User: How does this starting minibinder sit on its target, a putative restriction endonuclease domain-containing protein from Bacilli?

Starting design: SKEKKRELVREIRKLKNLKELLKLMRENREYFGGLAEEVTEAMEKGLLTPLQLGFKIARYMKAKGYFKSKEEQIEIYKKLYKLWKEAMQ

Target: MSTPQFDRKLSYSDYLLWDDEERIEIIDGIPYNMSPAPSTKHQQVSMNLSFQLMNFFKERNCQVFAAPFDVRLFSKGKKNDEVFNVVQPDISVICDTNKLDDQGCIGSPDFIIEILSPSSVKMDKIVKRNLYEKANVKEYWIVDILNKLIEVYYLDSKNQYGKPLFFTIEDDIKSYFFGGLEINLKEIF

Backbone model:
């Protein structure tokens, strides 16, 4: 009896052949189902955040995108068969237009926000936190609707996320990398 | 043999449910080894989702040279996913 050998990872070229009705993400070549359709509150929080971000970034060489929007991490200079990380962040901020094509983002957004759902807690807090750190995403926010809390990571001088910062509804959250960006959390939740 | 692997791919296209898949795999142990037992255990322990259970089988088949093209690999992967999804709903 033979033992299974090495399996081929799922790539972006495989992703392009996938059925649109059941969207997936790919992390290190392993497929994951997208969370169920977002709740009303998830959408409200997403829209409120995006409004403030778009107002801030409209005169700064950066663009704001909401899901669905494909981000191909570690993809610069690679063929589709060599890309093994395809995600759809709830909100992405990209400040280098050379990272944009008709299919989405090539490489890492500068800023990513994920809005928690009951089914996404481990994915967002552990798997994606580690992925975005490895991909050198400069700033990563995890928005907890239930607890009205934002968990903030940013890259230190060694390109590592440190301990997160936590902001509650009484706080105005300030971005580490985007000077002048202040989000009023009472207007989000 | 290559001919048998091609036949197994054609048989998978025809399957109606997970029970038939597991039976096919067990009856062809030379070609699938202990994979039927492995995926059944992973399902019973809640270790993998239907998507990942289908992927695990498709990955094994790719590594063993079952598919003639990437399009066929994805077609069969979608079929396997559907069988697991329907069984686990």
């Amino acid at each position: 009896m033979s033992t299974p050998q090495f399996d081929r990872k799922l790539s972006y070229s495989d992703y392009l052949l996938w059925d649109d009705e059941e969207r997936i993400e790919i992390i290190d070549g392993i497929p994951y189902n997208m969370s169920p359709a977002p709740s009303t509150k998830h959408q409200q929080v997403s829209m409120n955040l995006s409004f403030q971000l778009m107002n801030f970034f409209k005169e700064r060489n950066c663009q704001v995108f909401a899901a669905p929007f494909d981000v191909r991490l570690f993809s610069k200079g690679k063929k589709n068969d060599e890309v093994f990380n395809v995600v759809q962040p709830d909100i992405s901020v990209i400040c280098d237009t050379n990272k944009l094509d008709d299919q989405g983002c090539i490489g890492s957004p500068d800023f990513i926000i994920e809005i928690l759902s009951p089914s996404s807690v481990k994915m967002d807090k552990i798997v994606k936190r580690n992925l975005y750190e490895k991909a050198n995403v400069k700033e990563y926010w995890i928005v907890d609707i239930l607890n009205k809390l934002i968990e903030v990571y940013y890259l230190d001088s060694k390109n590592q996320y440190g301990k997160p910062l936590f902001f509650t509804i009484e706080d105005d959250i300030k971005s580490y990398f985007f000077g002048g960006l202040e989000i009023n959390l009472k207007e989000i939740f | 043999s290559k001919e048998k692997k091609r036949e197994l791919v054609r048989e998978i296209r025809k399957l109606k449910n997970l029970k038939e898949l597991l039976k096919l795999m067990r009856e062809n142990r030379e070609y699938f080894g202990g994979l039927a037992e492995e995926v059944t255990e992973a399902m019973e322990k809640g270790l993998l989702t239907p998507l990942q259970l289908g992927f695990k089988i498709a990955r094994y088949m790719k590594a063993k040279g079952y598919f003639k093209s990437k399009e066929e690999q994805i077609e069969i992967y979608k079929k396997l996913y559907k069988l697991w999804k329907e069984a686990m709903q």

Model: It uses its fourth and fifth helices. On helix 4, Leu51, Gln52 and Phe55 gather around the target's strand residue Pro31, while the binder's Arg59 and Lys62 meet the target loop carrying Asp7 and Arg8. Helix 5 runs past the target's Asp14 and Leu17, sets its own Tyr77, Lys78 and Tyr81 against target Trp18, and pairs its Lys85 with target Glu22. All structures and effects discussed here are predicted by a model, so they are plausible but untested by experiment.

User: Binder Gln73, on helix 5, has no lasting contact with the target. What does Q73F do?

Model: It is expected to enhance affinity greatly, and the change is carried forward. The new ring rests on target Leu10, and binder Lys70 now meets target Ser13, though binder Lys78 loses a hydrogen bond to the backbone of target Leu17. The gain probably comes from covering a hydrophobic side chain that the polar glutamine leaves unused.

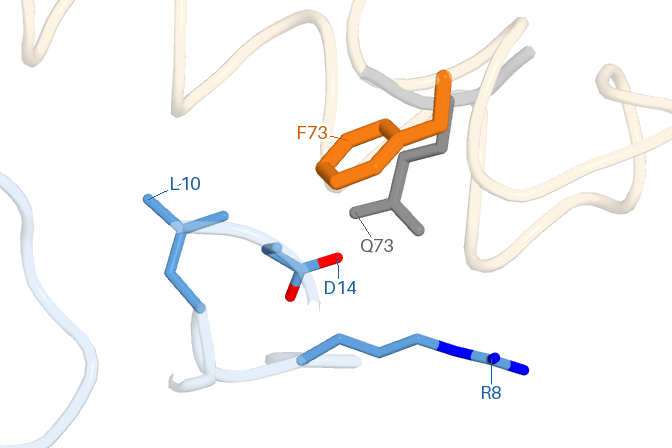
Q73F near target Arg8, Leu10 and Asp14, with the old side chain gray, the new one orange and target residues blue. Dashes in these pictures mark polar contacts in a single prediction; the description keeps to bonds found in a majority of the models.

User: In that design, Lys62 on binder helix 4 only grazes target Asp14. What about K62R?

Model: Predicted affinity is higher, making this the best design so far. The arginine forms a salt bridge with target Asp14, lies against target Asp7, and hydrogen-bonds to the target backbone at Asp7 and Lys9. The charge is the same, so the likely advantage is the broad guanidinium group, which can reach several partners at once.

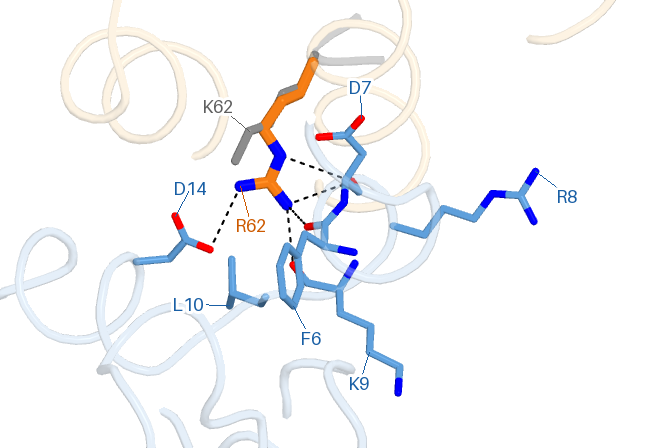
K62R beside target residues Phe6 through Leu10 and Asp14.

User: Binder Tyr77, on helix 5, lies against target Leu10 and Trp18. How does Y77F fare?

Model: Predicted affinity is about the same, so tyrosine stays. Phenylalanine keeps both contacts and adds target Pro31, while binder Leu51 loses touch with target Ile24. The ring appears to matter more than the hydroxyl.

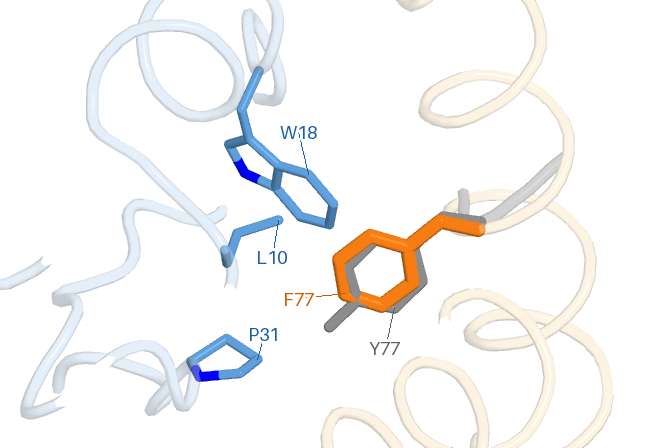
Y77F among target Leu10, Trp18 and Pro31.

User: And K64R, at a helix 4 lysine with no consistent partner on the target?

Model: No real shift in affinity is expected, and the change is set aside. The arginine finds no partner either, which probably explains why a swap that helps at binder position 62 does little here.

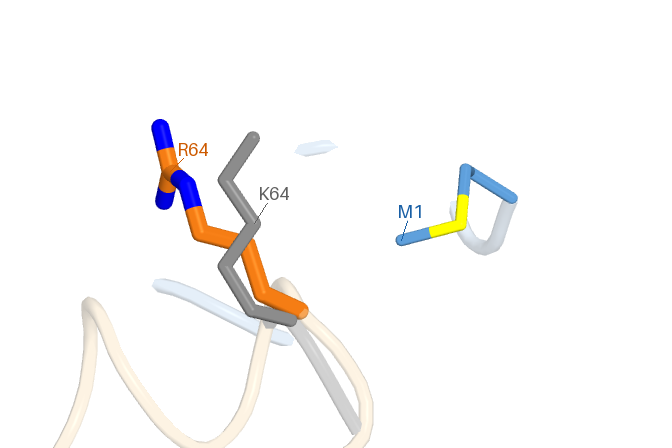
K64R shown with target Met1.

User: Binder Phe73 now touches target Leu10 and Asp14. What happens with F73N?

Model: This is expected to reduce affinity, so phenylalanine remains. Asparagine holds neither contact. Binder Arg59 and Arg62 also lose hydrogen bonds to the target backbone at Arg8 and Lys9, although binder Phe55 picks up target Ile30. Like glutamine, asparagine seems a poor cover for the target's leucine.

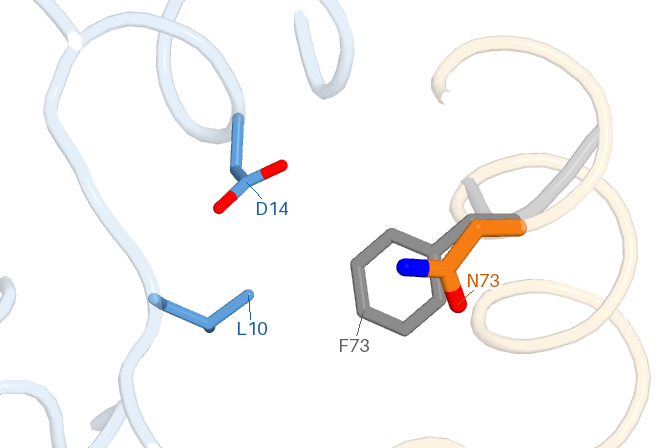
F73N next to target Leu10 and Asp14.

User: Ile74 on binder helix 5 leans on target Asp14 and Leu17. What does I74M give?

Model: Much the same predicted affinity, and isoleucine is kept. Methionine retains those neighbors and reaches target Trp18. Binder Lys78 gains a salt bridge with target Asp19 but gives up a hydrogen bond to the backbone of target Trp18, so the differences may cancel.

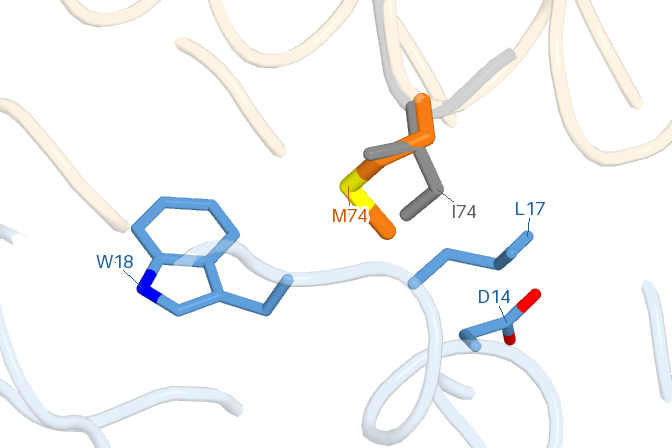
I74M with target Asp14, Leu17 and Trp18.

User: Binder Arg59, on helix 4, lies along target Arg8 and hydrogen-bonds to its backbone. What about R59S?

Model: Predicted affinity is higher, and the best design so far becomes Q73F/K62R/R59S. Serine still touches target Arg8 and bonds to the backbone of target Asp7. Binder Leu48 and Phe55 gain contacts with target Pro4 and Phe6, respectively, and binder Lys56 bonds to the backbone of target Gln5. Binder Arg62 loses its hold on target Asp7 and Lys9. A small, neutral residue may let the target's N-terminal loop settle along the helix, and it also removes a positive charge beside target Arg8.

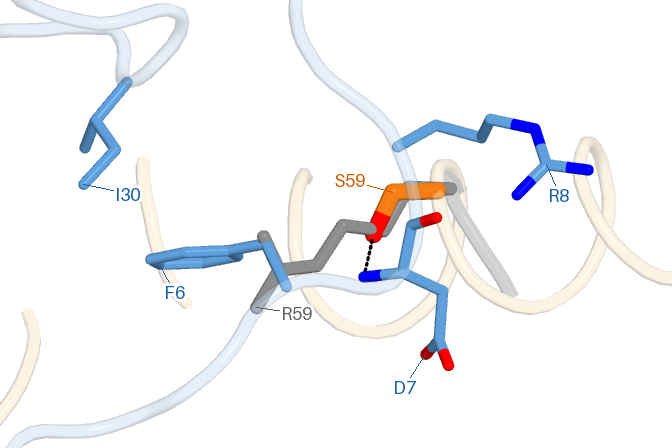
R59S with target Phe6, Asp7, Arg8 and Ile30.

User: Gln52 on binder helix 4 touches target Ile30 and hydrogen-bonds to the backbone of target Pro31. How does Q52F compare?

Model: Predicted affinity is far lower, so glutamine stays. The ring still meets target Ile30 but cannot make the hydrogen bond. The binder's new contacts with target Pro4, Gln5 and Phe6 also go, though binder Tyr77 gains target Pro31. The glutamine's bond probably holds the helix in register with the strand.

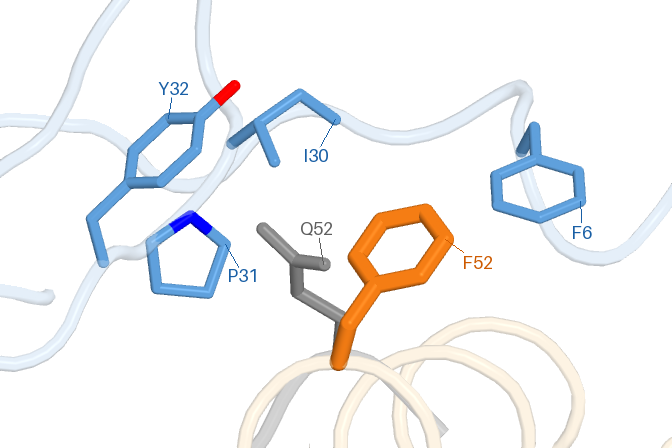
Q52F near target Phe6, Ile30, Pro31 and Tyr32.

User: Binder Ala63, also on helix 4, touches target Arg8. What does A63Y do?

Model: It leaves predicted affinity essentially unchanged and is not adopted. Tyrosine touches target Asp7 as well as Arg8, but extra contact with these charged loop residues seems to be worth little.

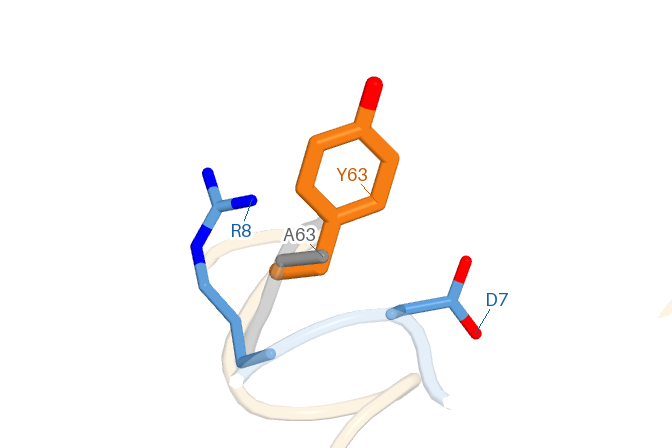
A63Y beside target Asp7 and Arg8.

User: Lys82 on binder helix 5 makes no stable contact across the interface. What about K82Y?

Model: Affinity is expected to stay level, so lysine is retained. The tyrosine hydrogen-bonds to target Asp20, which also forms a salt bridge with binder Lys78. These added contacts do not explain the flat result.

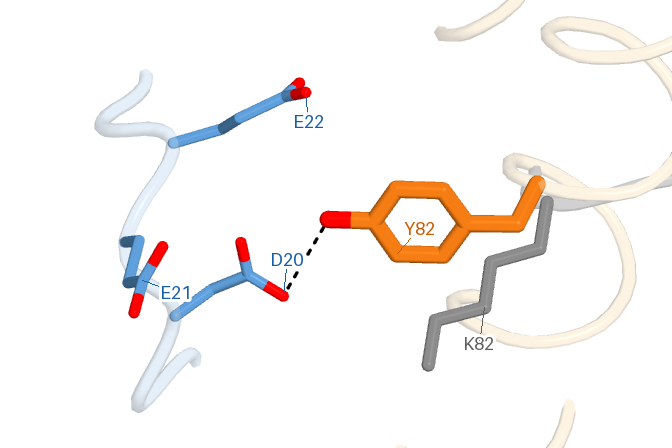
K82Y with target Asp20, Glu21 and Glu22.

User: Returning to binder Ala63, against target Arg8, how does A63S fare?

Model: Predicted affinity hardly moves, and alanine stays. Serine keeps the same contact. With alanine, serine and tyrosine faring alike, this position looks permissive.

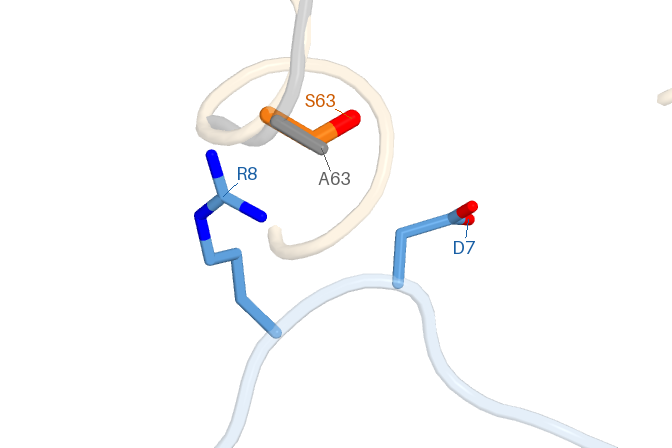
A63S beside target Asp7 and Arg8.

User: Binder Lys78, on helix 5, rests on target Trp18 and forms a salt bridge with target Asp19. What follows from K78F?

Model: The change is expected to reduce affinity and is dropped. Phenylalanine touches both target residues but cannot pair with the aspartate's charge. A new salt bridge between binder Lys82 and target Glu22 apparently does not compensate. Lysine likely suits this spot because it offers both a hydrocarbon stem and a charged tip.

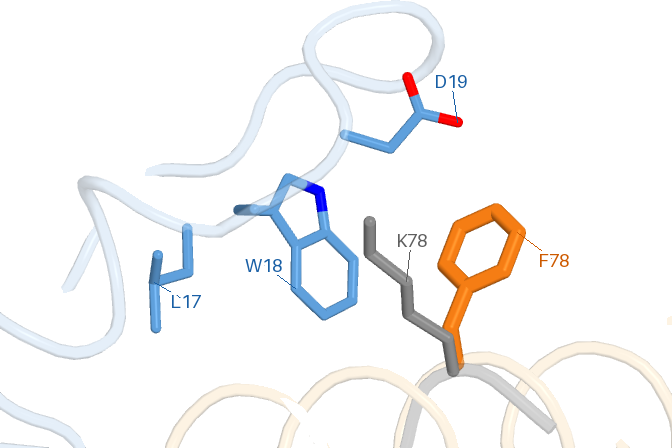
K78F near target Leu17, Trp18 and Asp19.

User: What about K82I, again replacing the binder lysine that has no regular target partner?

Model: The design is predicted to bind about as well as the best design so far, which stands. Isoleucine does not engage the target either, suggesting that this position contributes little.

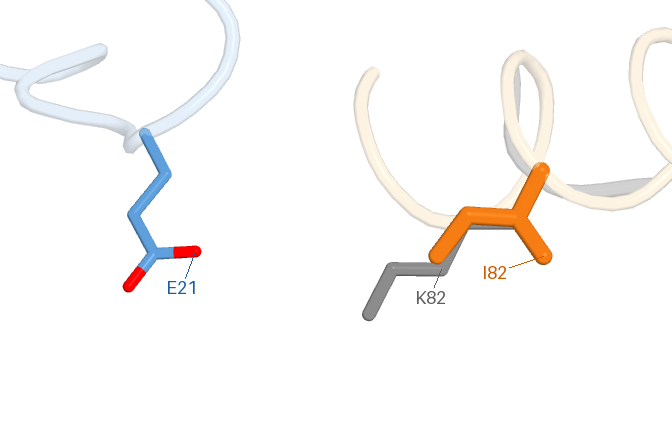
K82I shown with target Glu21.

User: Lys70 on binder helix 5 hydrogen-bonds to target Ser13 and touches target Leu17. What does K70E do?

Model: Predicted affinity is similar, and lysine is kept. Glutamate touches both target residues while placing its negative charge near target Asp14. Water may screen that repulsion, since the charge reversal is tolerated.

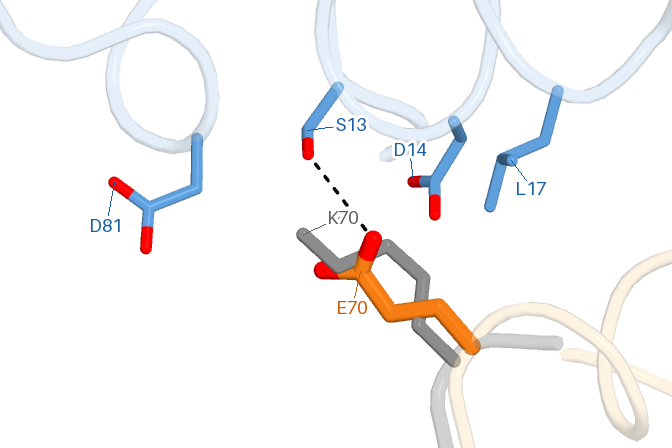
K70E with target Ser13, Asp14, Leu17 and Asp81.

User: Binder Phe55, on helix 4, sits among target Phe6, Lys9, Leu10 and Pro31. How does F55R compare?

Model: It is expected to reduce affinity sharply, so phenylalanine remains. Arginine bonds to the backbone of target Arg8 and touches target Leu10, Ile30 and Pro31, but no longer Phe6 or Lys9. Binder Gln52 loses its bond to the target backbone, and binder Leu48 and Leu51 lose target Pro4 and Ile24, respectively. A charge in this largely hydrophobic cluster probably unsettles the surrounding interface.

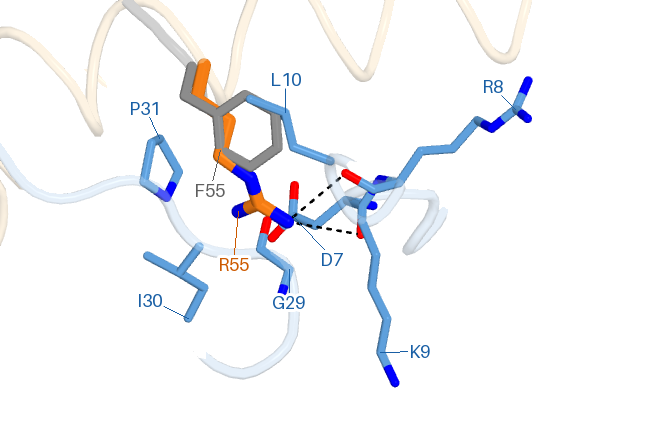
F55R between target segments Asp7 to Leu10 and Gly29 to Pro31.

User: And I74A, where the binder's isoleucine contacts target Asp14 and Leu17?

Model: Little difference in affinity is predicted, and isoleucine stays. Alanine only brushes target Leu17, and binder Lys70 loses its hydrogen bond to target Ser13. Since methionine is also neutral here, packing at this position seems to count for little.

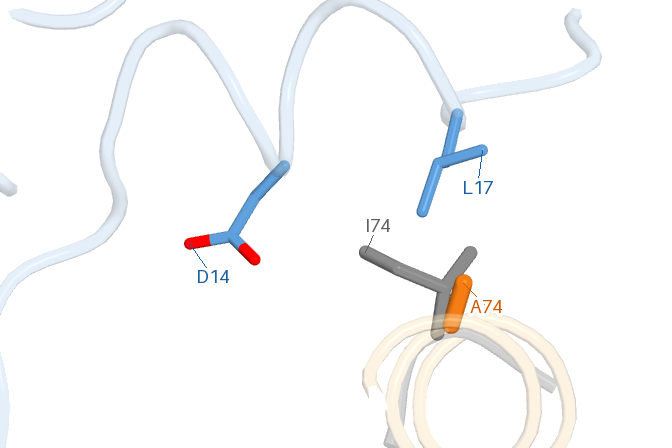
I74A next to target Asp14 and Leu17.

User: Which design ranks best overall?

Model: Q73F/K62R/R59S, which has a confidently modelled interface and far higher predicted affinity than the start.

Its sequence is: SKEKKRELVREIRKLKNLKELLKLMRENREYFGGLAEEVTEAMEKGLLTPLQLGFKIASYMRAKGYFKSKEEFIEIYKKLYKLWKEAMQ

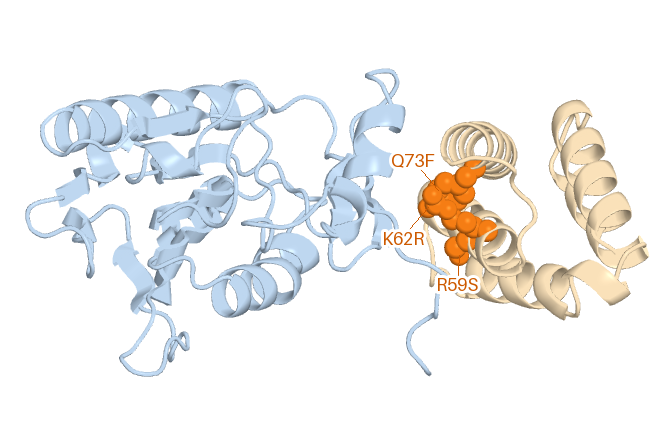
The whole final complex, with the target pale blue, the binder pale orange and the side chains changed by Q73F/K62R/R59S as orange spheres.

User: What does this target want from a binder?

Model: The predictions favor aromatic rings at binder positions 55 and 73, both against target Leu10, with tyrosine or phenylalanine alongside at 77. Around that core they favor well-placed polar groups on the binder: Gln52 for the backbone of target Pro31, Arg62 for target Asp14, Lys78 for target Trp18 and Asp19, and a small Ser59 beside the target's N-terminal loop. Binder Leu51, Tyr81 and Lys85 also line the modelled interface, though no change tests them.

Binder positions 63, 64, 70, 74 and 82 tolerate the substitutions tried, and added contacts there bring no predicted gain. The predictions argue against a charged residue at binder position 55, a polar amide at 73, or a ring that replaces the hydrogen bond at 52 or the salt bridge at 78.